# Reshaping a nanobody against a sigma-70 region 4 protein

A tyrosine sits on one of the target's helices, amid nonpolar and charged side chains that face the nanobody. The target is an RNA polymerase sigma-70 region 4 domain-containing protein from Ligilactobacillus agilis. Every structure and binding outcome here is computed, not measured.

Target sequence: MSKFEENKRFLLGYRKIMDKIERLEEKLKVLTDRYELKAQAYSDEPKGGRPATLEDMVIQKEKLESRIAAYYSKSRAIRDKFEKAAEKMDNQTEARILDYYFFEGMTLEQIADELGYTVRHVSRLYHHGLSVIDL

Starting nanobody: QVQLVESGGGLVQAGGSLRLSCAASGSNQQFRSMGWYRQAPGKQRDFLAVIYRHGTSIYADSVKGRFTISRDNAKNTAYLQMNSLKVEDTAVYYCAARVKGGGFLWYWGQGTQVTVSS

Predicted structure:
């Protein structure tokens, strides 16, 4: 795999992780809402003991939280590696283009508009930047 | 224009406590999440905790049980209560906030120094 392809795959990992965090956060919100509704219903009825379903929901919540924390750490590690490498790049415009593309989710067209360049010029800087960044 | 401003850092003895605050300003932006990270000299910036608008919080294993994140949605402010501080907790602490789903955009504060002496 070329340096370009390796660097692109590594940086696209950030997008994949952030997408996964978002999906897990939605699951956690749904589970949290369901837990609160079921816990409220339990406390409104004079019954002994805590139902096994509430215990299972706590376990499921803790598993989701642990997975999300791990993904936050992993996403930060990718961004840190990029930031260190980007500071050392000869062409800081290339570093800005890579930051916009991989970490802000901008298209090359949007980046071109932002920087006042043609899309073709941004595409060339994007490709060269990925080929030379030392991740 | 959103700005995050951290406060509450300083020097504390090991075993002590500090409370950090992070106030967001310059927008009516609804943050999905607010969080805390830290960076010791020569190390990567580490995730510590995040709290969502609905009050759920998530912690890195390294600080679970010692640190508590909270937020005041009306003030657009997040807090980090740090107890049982250790020399290893010495770092610059950064506030972070995220504003959209599917987006990658984070706002970062300038950082506040926390120094834990033995």
């Amino acid at each position: 795999m070329s340096k370009f392809e390796e660097n692109k795959r590594f940086l696209l990992g950030y997008r994949k992780i952030m997408d996964k965090i978002e999906r897990l956060e939605e699951k956690l919100k749904v589970l949290t809402d369901r837990y609160e509704l079921k816990a409220q219903a339990y406390s409104d009825e004079p019954k002994g003991g805590r139902p096994a379903t509430l215990e299972d929901m706590v376990i499921q919540k803790e598993k989701l939280e642990s997975r999300i924390a791990a993904y936050y750490s992993k996403s930060r590690a990718i961004r840190d590696k990029f930031e260190k490498a980007a500071e050392k790049m000869d062409n800081q415009t290339e570093a800005r283009i890579l930051d916009y593309y991989f970490f802000e989710g901008m298209t090359l067209e949007q980046i071109a508009d932002e920087l006042g360049y043609t899309v073709r010029h941004v595409s060339r800087l994007y490709h060269h930047g990925l080929s030379v960044i030392d991740l | 224009q959103v700005q995050l401003v951290e406060s509450g850092g300083g020097l504390v003895q090991a075993g002590g406590s500090l409370r950090l605050s992070c106030a967001a300003s310059g927008s009516n932006q609804q943050f999905r999440s607010m969080g805390w990270y830290r960076q010791a000299p020569g190390k990567q910036r580490d995730f510590l905790a995040v709290i969502y608008r609905h009050g759920t919080s998530i912690y890195a294993d390294s600080v679970k049980g010692r640190f508590t994140i909270s937020r005041d949605n009306a003030k657009n402010t997040a807090y980090l209560q740090m107890n049982s501080l250790k020399v290893e907790d010495t770092a610059v602490y950064y506030c972070a906030a995220r504003v959209k789903g599917g987006g990658f955009l984070w706002y970062w504060g300038q950082g506040t120094q926390v120094t834990v002496s033995s």

Numbering runs sequentially along each chain, not by an antibody scheme. Replacements are always in the nanobody, and each round builds on the working design, the best so far.

Round 1. Does the Gly101→Lys variant retain less affinity than the starting design? Prediction: no, about the same. In CDR3, lysine adds a salt bridge to target Glu26 where glycine had no steady contact. Losses elsewhere, including binder Arg32's bridge to target Glu22, may offset it. The starting design stays.

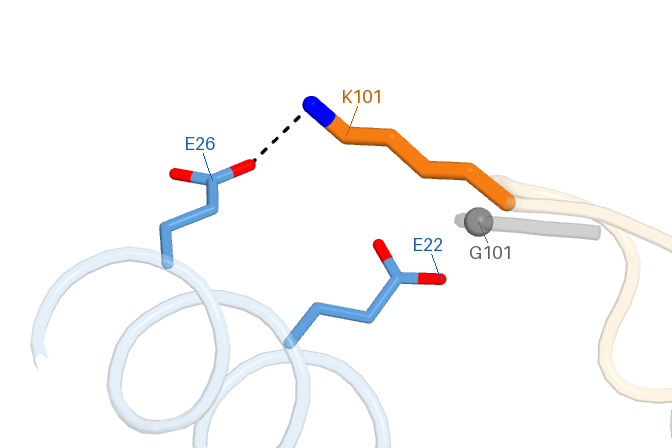
Gly101→Lys near target Glu22 and Glu26, with the old side chain gray, the new one orange and target residues blue. In every panel, a dashed line is a polar contact in that particular model; the description keeps to bonds found in a majority of the models.

Round 2. If we make Ser33→Leu, His54→Asp and Phe104→Tyr, do we lose affinity? Prediction: no, we gain it. In CDR3, tyrosine keeps most of phenylalanine's contacts, including target Arg15 and Met18, and hydrogen-bonds to target Asp19. Leu33 only grazes the target, while Asp54 trades contact with target Lys29 for a like charge near target Asp33. The hydroxyl is a plausible source of the gain, but is not tested alone. All three enter the working design.

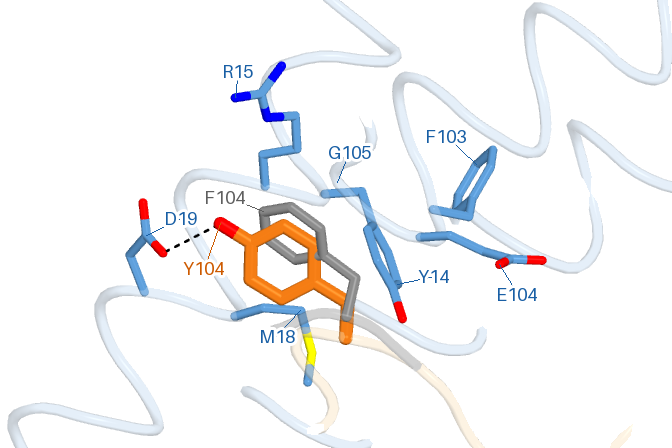
Phe104→Tyr among target Arg15, Met18, Asp19 and Phe103.

Round 3. How does Val50→Phe with Tyr104→Asn and Trp106→Met stack up against the working design? Prediction: far behind it, with no reliable binding arrangement. Previously, binder Val50 and Trp106 both met target Tyr72. Enlarging one while removing the rings at 104 and 106 may spoil the fit.

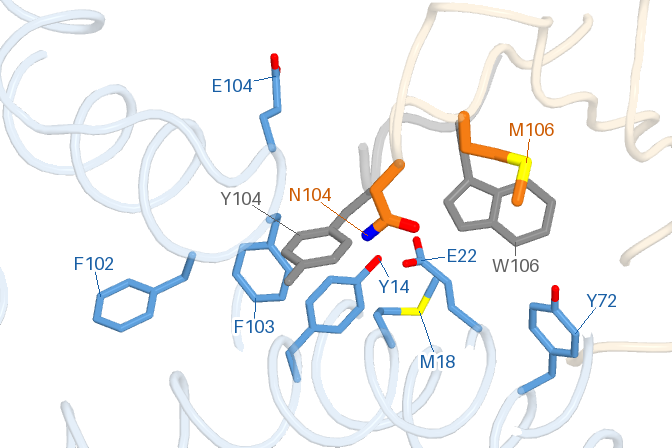
Tyr104→Asn and Trp106→Met overlaid on the earlier pose, near target Met18, Tyr72 and Phe103.

Round 4. Does the Leu105→Lys variant retain less affinity? Prediction: no, it holds more. This CDR3 leucine rested against target Glu104. Lysine preserves that contact and adds a salt bridge, so matching the acid's charge probably helps. Binder Arg98 also regains contact with target Met18. Lys105 joins the working design.

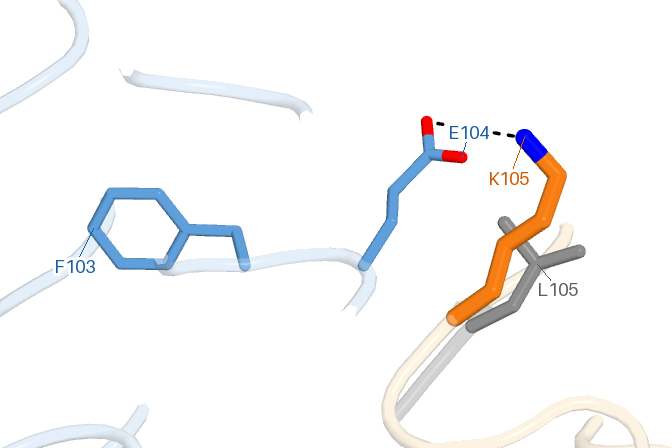
Leu105→Lys beside target Phe103 and Glu104.

Round 5. If we make Trp106→Phe, do we lose affinity? Prediction: no, it is roughly kept. The smaller CDR3 ring still meets target Tyr72 and also reaches Met18, although binder Val50 and Arg98 lose their contacts with those residues. Either ring seems adequate; Trp106 stays.

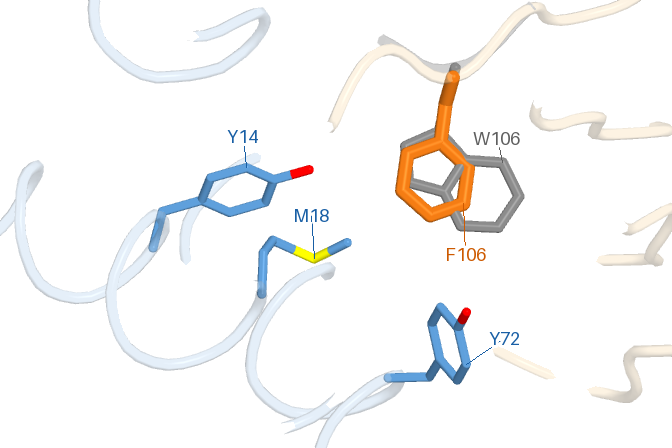
Trp106→Phe near target Tyr14, Met18 and Tyr72.

Round 6. How does Ser57→Tyr with Ile58→Leu and Arg98→Asp compare on binding? Prediction: far behind. In CDR2, Tyr57 skims target Glu65 as serine did, and Leu58 loses target Leu28. In CDR3, Asp98 gives up target Met18, and its negative charge may suit the nearby glutamates poorly. Binder Tyr104's hydrogen bond to target Asp19 also disappears. No single cause is isolated.

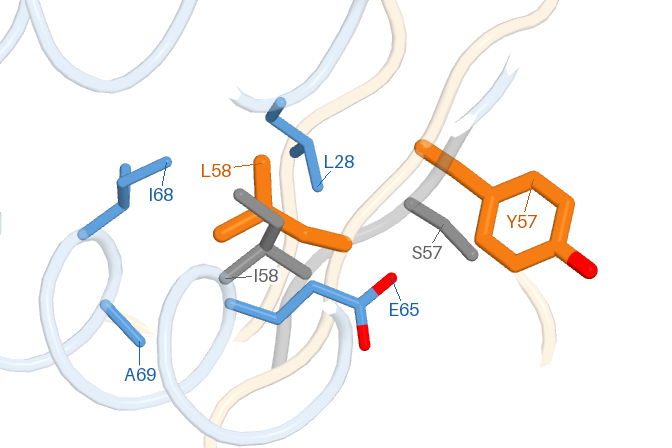
Ile58→Leu and Ser57→Tyr near target Leu28, Glu65, Ile68 and Ala69.

Round 7. Does the variant with Thr56→Leu, Ile58→Val and Arg98→Lys retain less affinity? Prediction: no, about the same. Val58 loses target Leu28, while Leu56 keeps threonine's contact there and extends to target Lys29 and Thr32. Lys98 has no steady partner, but binder Trp106 picks up target Met18. Gains and losses may balance, and none of the replacements is kept.

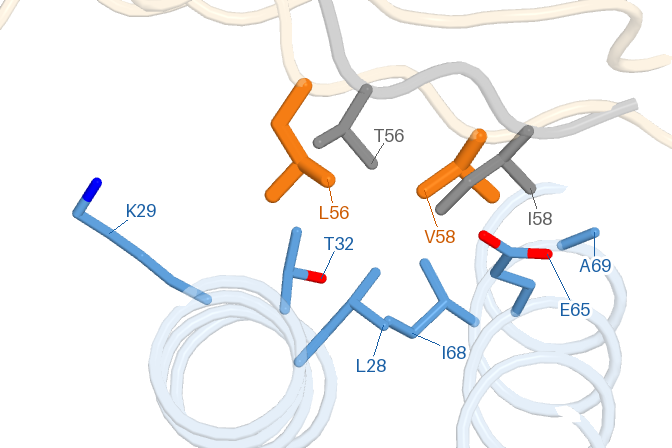
Ile58→Val and Thr56→Leu near target Leu28, Lys29, Thr32 and Ile68.

Round 8. If we make Tyr52→Leu, Gly101→Lys and Trp106→Phe, do we lose affinity? Prediction: no, it holds roughly steady. In CDR2, Leu52 still lies against target Glu25 but lacks tyrosine's hydrogen bond. Lys101 bridges to target Glu26, and Phe106 meets target Met18 and Tyr72. With no net advantage, the working design stands.

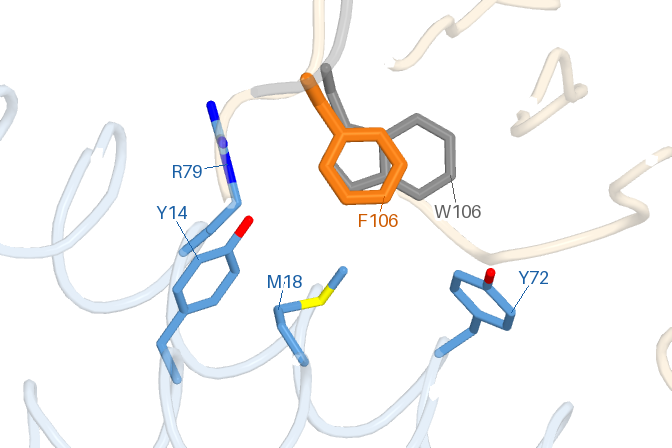
Trp106→Phe near target Tyr14, Met18, Tyr72 and Arg79.

Round 9. How does Arg32→Asn with Tyr104→Arg and Trp106→Leu stack up? Prediction: far behind. In CDR1, Asn32 loses the salt bridge to target Glu25, and in CDR3, Leu106 loses target Tyr72. Arg104 pairs with target Asp19 but keeps only Met18 of the surface tyrosine covered. New charge pairs apparently cannot repay these combined losses.

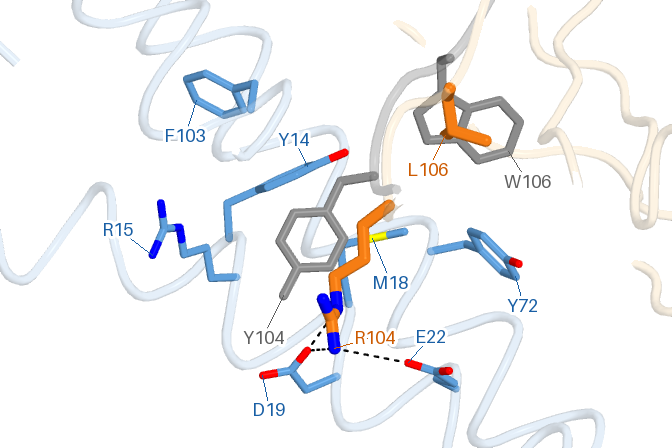
Tyr104→Arg and Trp106→Leu near target Met18, Asp19 and Tyr72.

Round 10. Does Gly101→Lys, made alone on the current working design, leave less affinity? Prediction: no, about the same. The bridge to target Glu26 returns, with new backbone hydrogen bonds nearby. An exposed ion pair may barely repay the cost of shedding water. Gly101 stays.

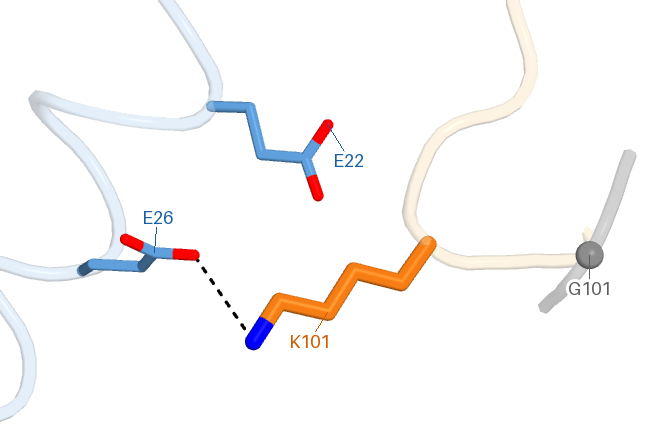
Gly101→Lys near target Glu22 and Glu26, with the old binder overlaid on the new pose.

Round 11. If we make Thr56→Leu alone, do we lose affinity? Prediction: yes, it falls steeply. Leucine touches target Leu28 as threonine did, without the longer reach seen in round 7, and binder Val50 loses target Tyr72. These contacts do not explain so large a drop. Leu56's effect evidently depends on the accompanying replacements.

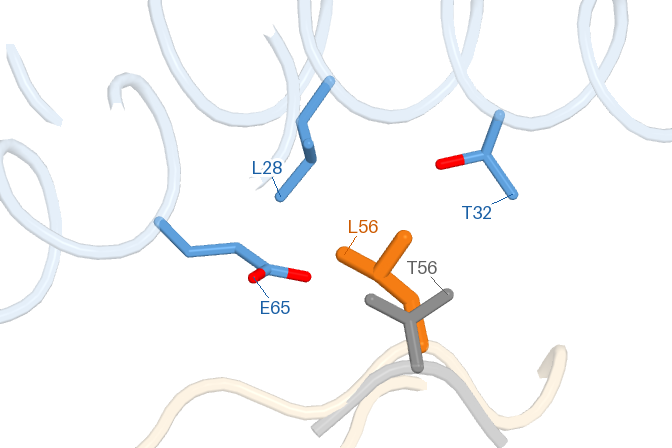
Thr56→Leu near target Leu28, Thr32 and Glu65.

Round 12. How does Tyr52→Leu alone compare on binding? Prediction: roughly level. Contact with target Glu25 survives without the hydrogen bond, while binder Trp106 gains contacts with target Tyr14 and Met18. The hydroxyl looks dispensable, but removing it brings no benefit, so Tyr52 stays.

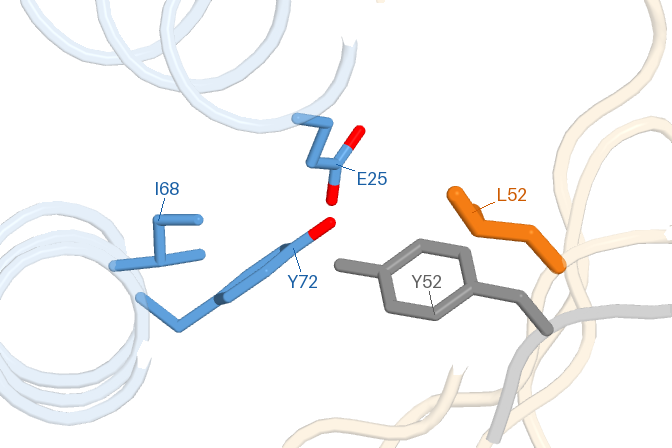
Tyr52→Leu near target Glu25, Ile68 and Tyr72.

Round 13. Does the variant with Arg32→Trp, Tyr59→Ile and Arg98→Lys retain less affinity? Prediction: yes, far less. Trp32 only brushes target Glu25, Lys98 loses target Met18, and CDR2 position 59 remains marginal beside target Ala69. Since Lys98 was tolerated in round 7, the other replacements or the combination may be responsible.

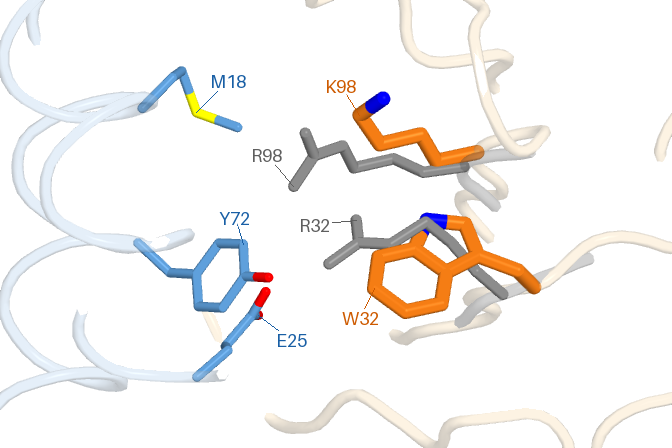
Arg98→Lys and Arg32→Trp near target Met18, Glu25 and Tyr72.

Round 14. If we make Arg32→Tyr, do we lose affinity? Prediction: no, it is roughly kept. The salt bridge to target Glu25 gives way to a glancing contact, suggesting that losing this bridge does not by itself explain rounds 9 and 13. Arg32 stays.

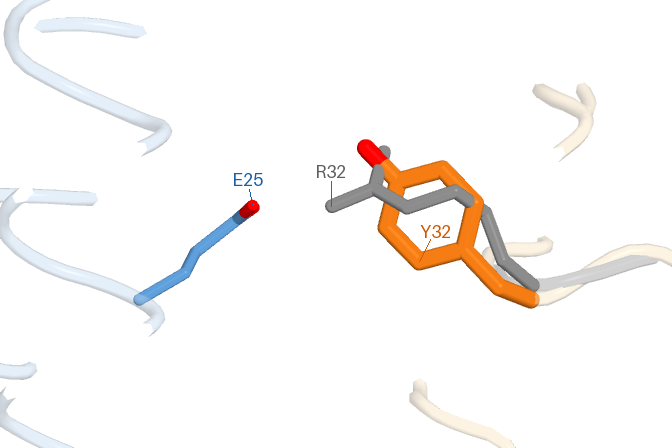
Arg32→Tyr beside target Glu25.

Round 15. How does Lys105→Tyr stack up? Prediction: behind the working design. Tyrosine lies against target Glu104 but cannot form lysine's salt bridge. Like the original leucine, it offers contact without charge, which supports the value of the ion pair.

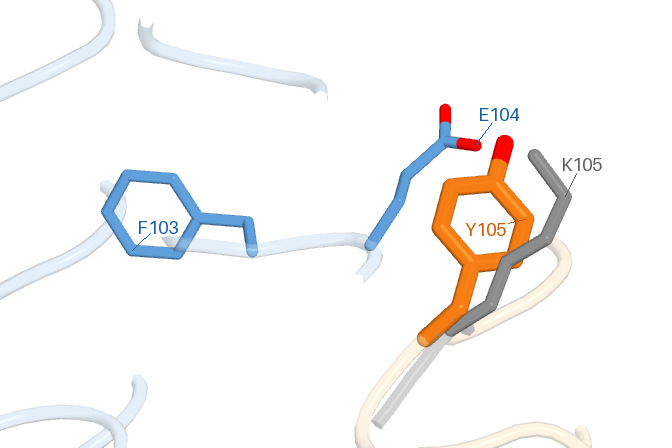
Lys105→Tyr beside target Phe103 and Glu104.

Round 16. Does the variant with Arg32→Tyr, Ile58→Lys and Lys105→Arg retain less affinity? Prediction: yes, far less, and its placement on the target is uncertain. Tyr32 was tolerated alone, and Arg105 preserves the charge. Suspicion falls on Lys58, which puts a charge where isoleucine nestled among target Leu28, Ile68 and Ala69, though it is not tested separately.

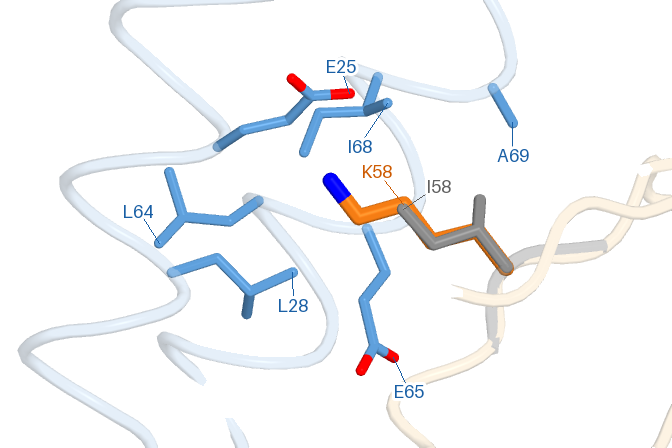
Ile58→Lys overlaid on the earlier pose, near target Leu28, Glu65, Ile68 and Ala69.

Round 17. If we make Tyr52→Val, do we lose affinity? Prediction: no, it stays about level. Valine hardly reaches target Glu25, while binder Trp106 again gains target Tyr14 and Met18. Position 52 seems tolerant of smaller side chains, and the working design is unchanged.

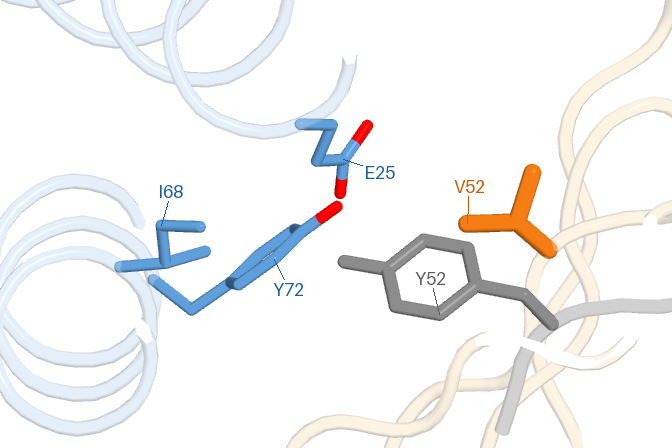
Tyr52→Val near target Glu25, Ile68 and Tyr72.

Round 18. How does Tyr104→Ser compare on binding? Prediction: behind. Serine keeps a hydroxyl but loses the hydrogen bond to target Asp19 and the close fit against target Arg15 and Met18. The ring probably both covers this surface and carries the hydroxyl within reach.

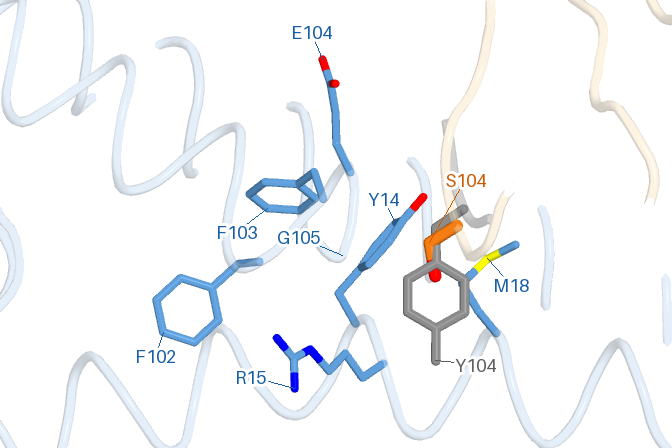
Tyr104→Ser near target Arg15, Met18 and Phe103.

The best design overall comes from round 4 and carries Ser33→Leu, His54→Asp, Phe104→Tyr and Leu105→Lys. It is predicted to bind far better than the start, with a confidently modelled interface.

Final nanobody: QVQLVESGGGLVQAGGSLRLSCAASGSNQQFRLMGWYRQAPGKQRDFLAVIYRDGTSIYADSVKGRFTISRDNAKNTAYLQMNSLKVEDTAVYYCAARVKGGGYKWYWGQGTQVTVSS

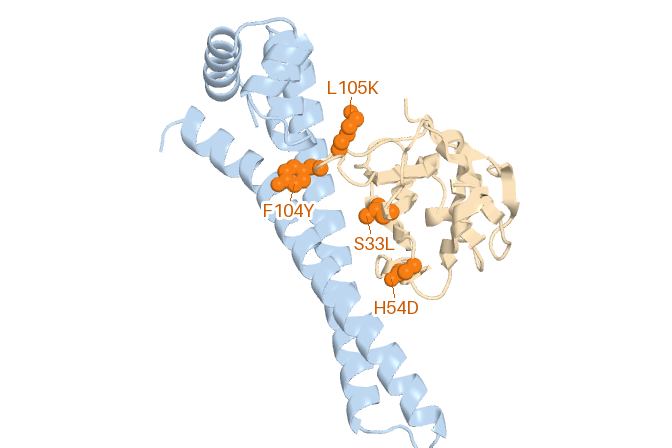
The final complex, with the target pale blue, the binder pale orange and side chains that differ from the start as orange spheres.

For this target, the predictions favor a CDR3 with tyrosine at 104, covering target Arg15 and Met18 and reaching Asp19, and lysine at 105, paired with target Glu104. Target Tyr72 is well served by tryptophan or phenylalanine at binder 106, alongside Phe47 and Val50. In CDR2, the predictions favor keeping Thr56 and a nonpolar residue such as Ile58 against the patch around target Leu28, Ile68 and Ala69. Framework Tyr37, Gln44 and Arg45 meet target Arg76 and Asp80, but their importance is untested.

Binder positions 32, 52 and 101 accept some changes without predicted gain. The predictions argue against serine at 104, an uncharged residue at 105 and leucine at 56 on its own. More tentatively, because the evidence comes from combined replacements, they discourage lysine at 58, aspartate at 98 and removing both rings at 104 and 106.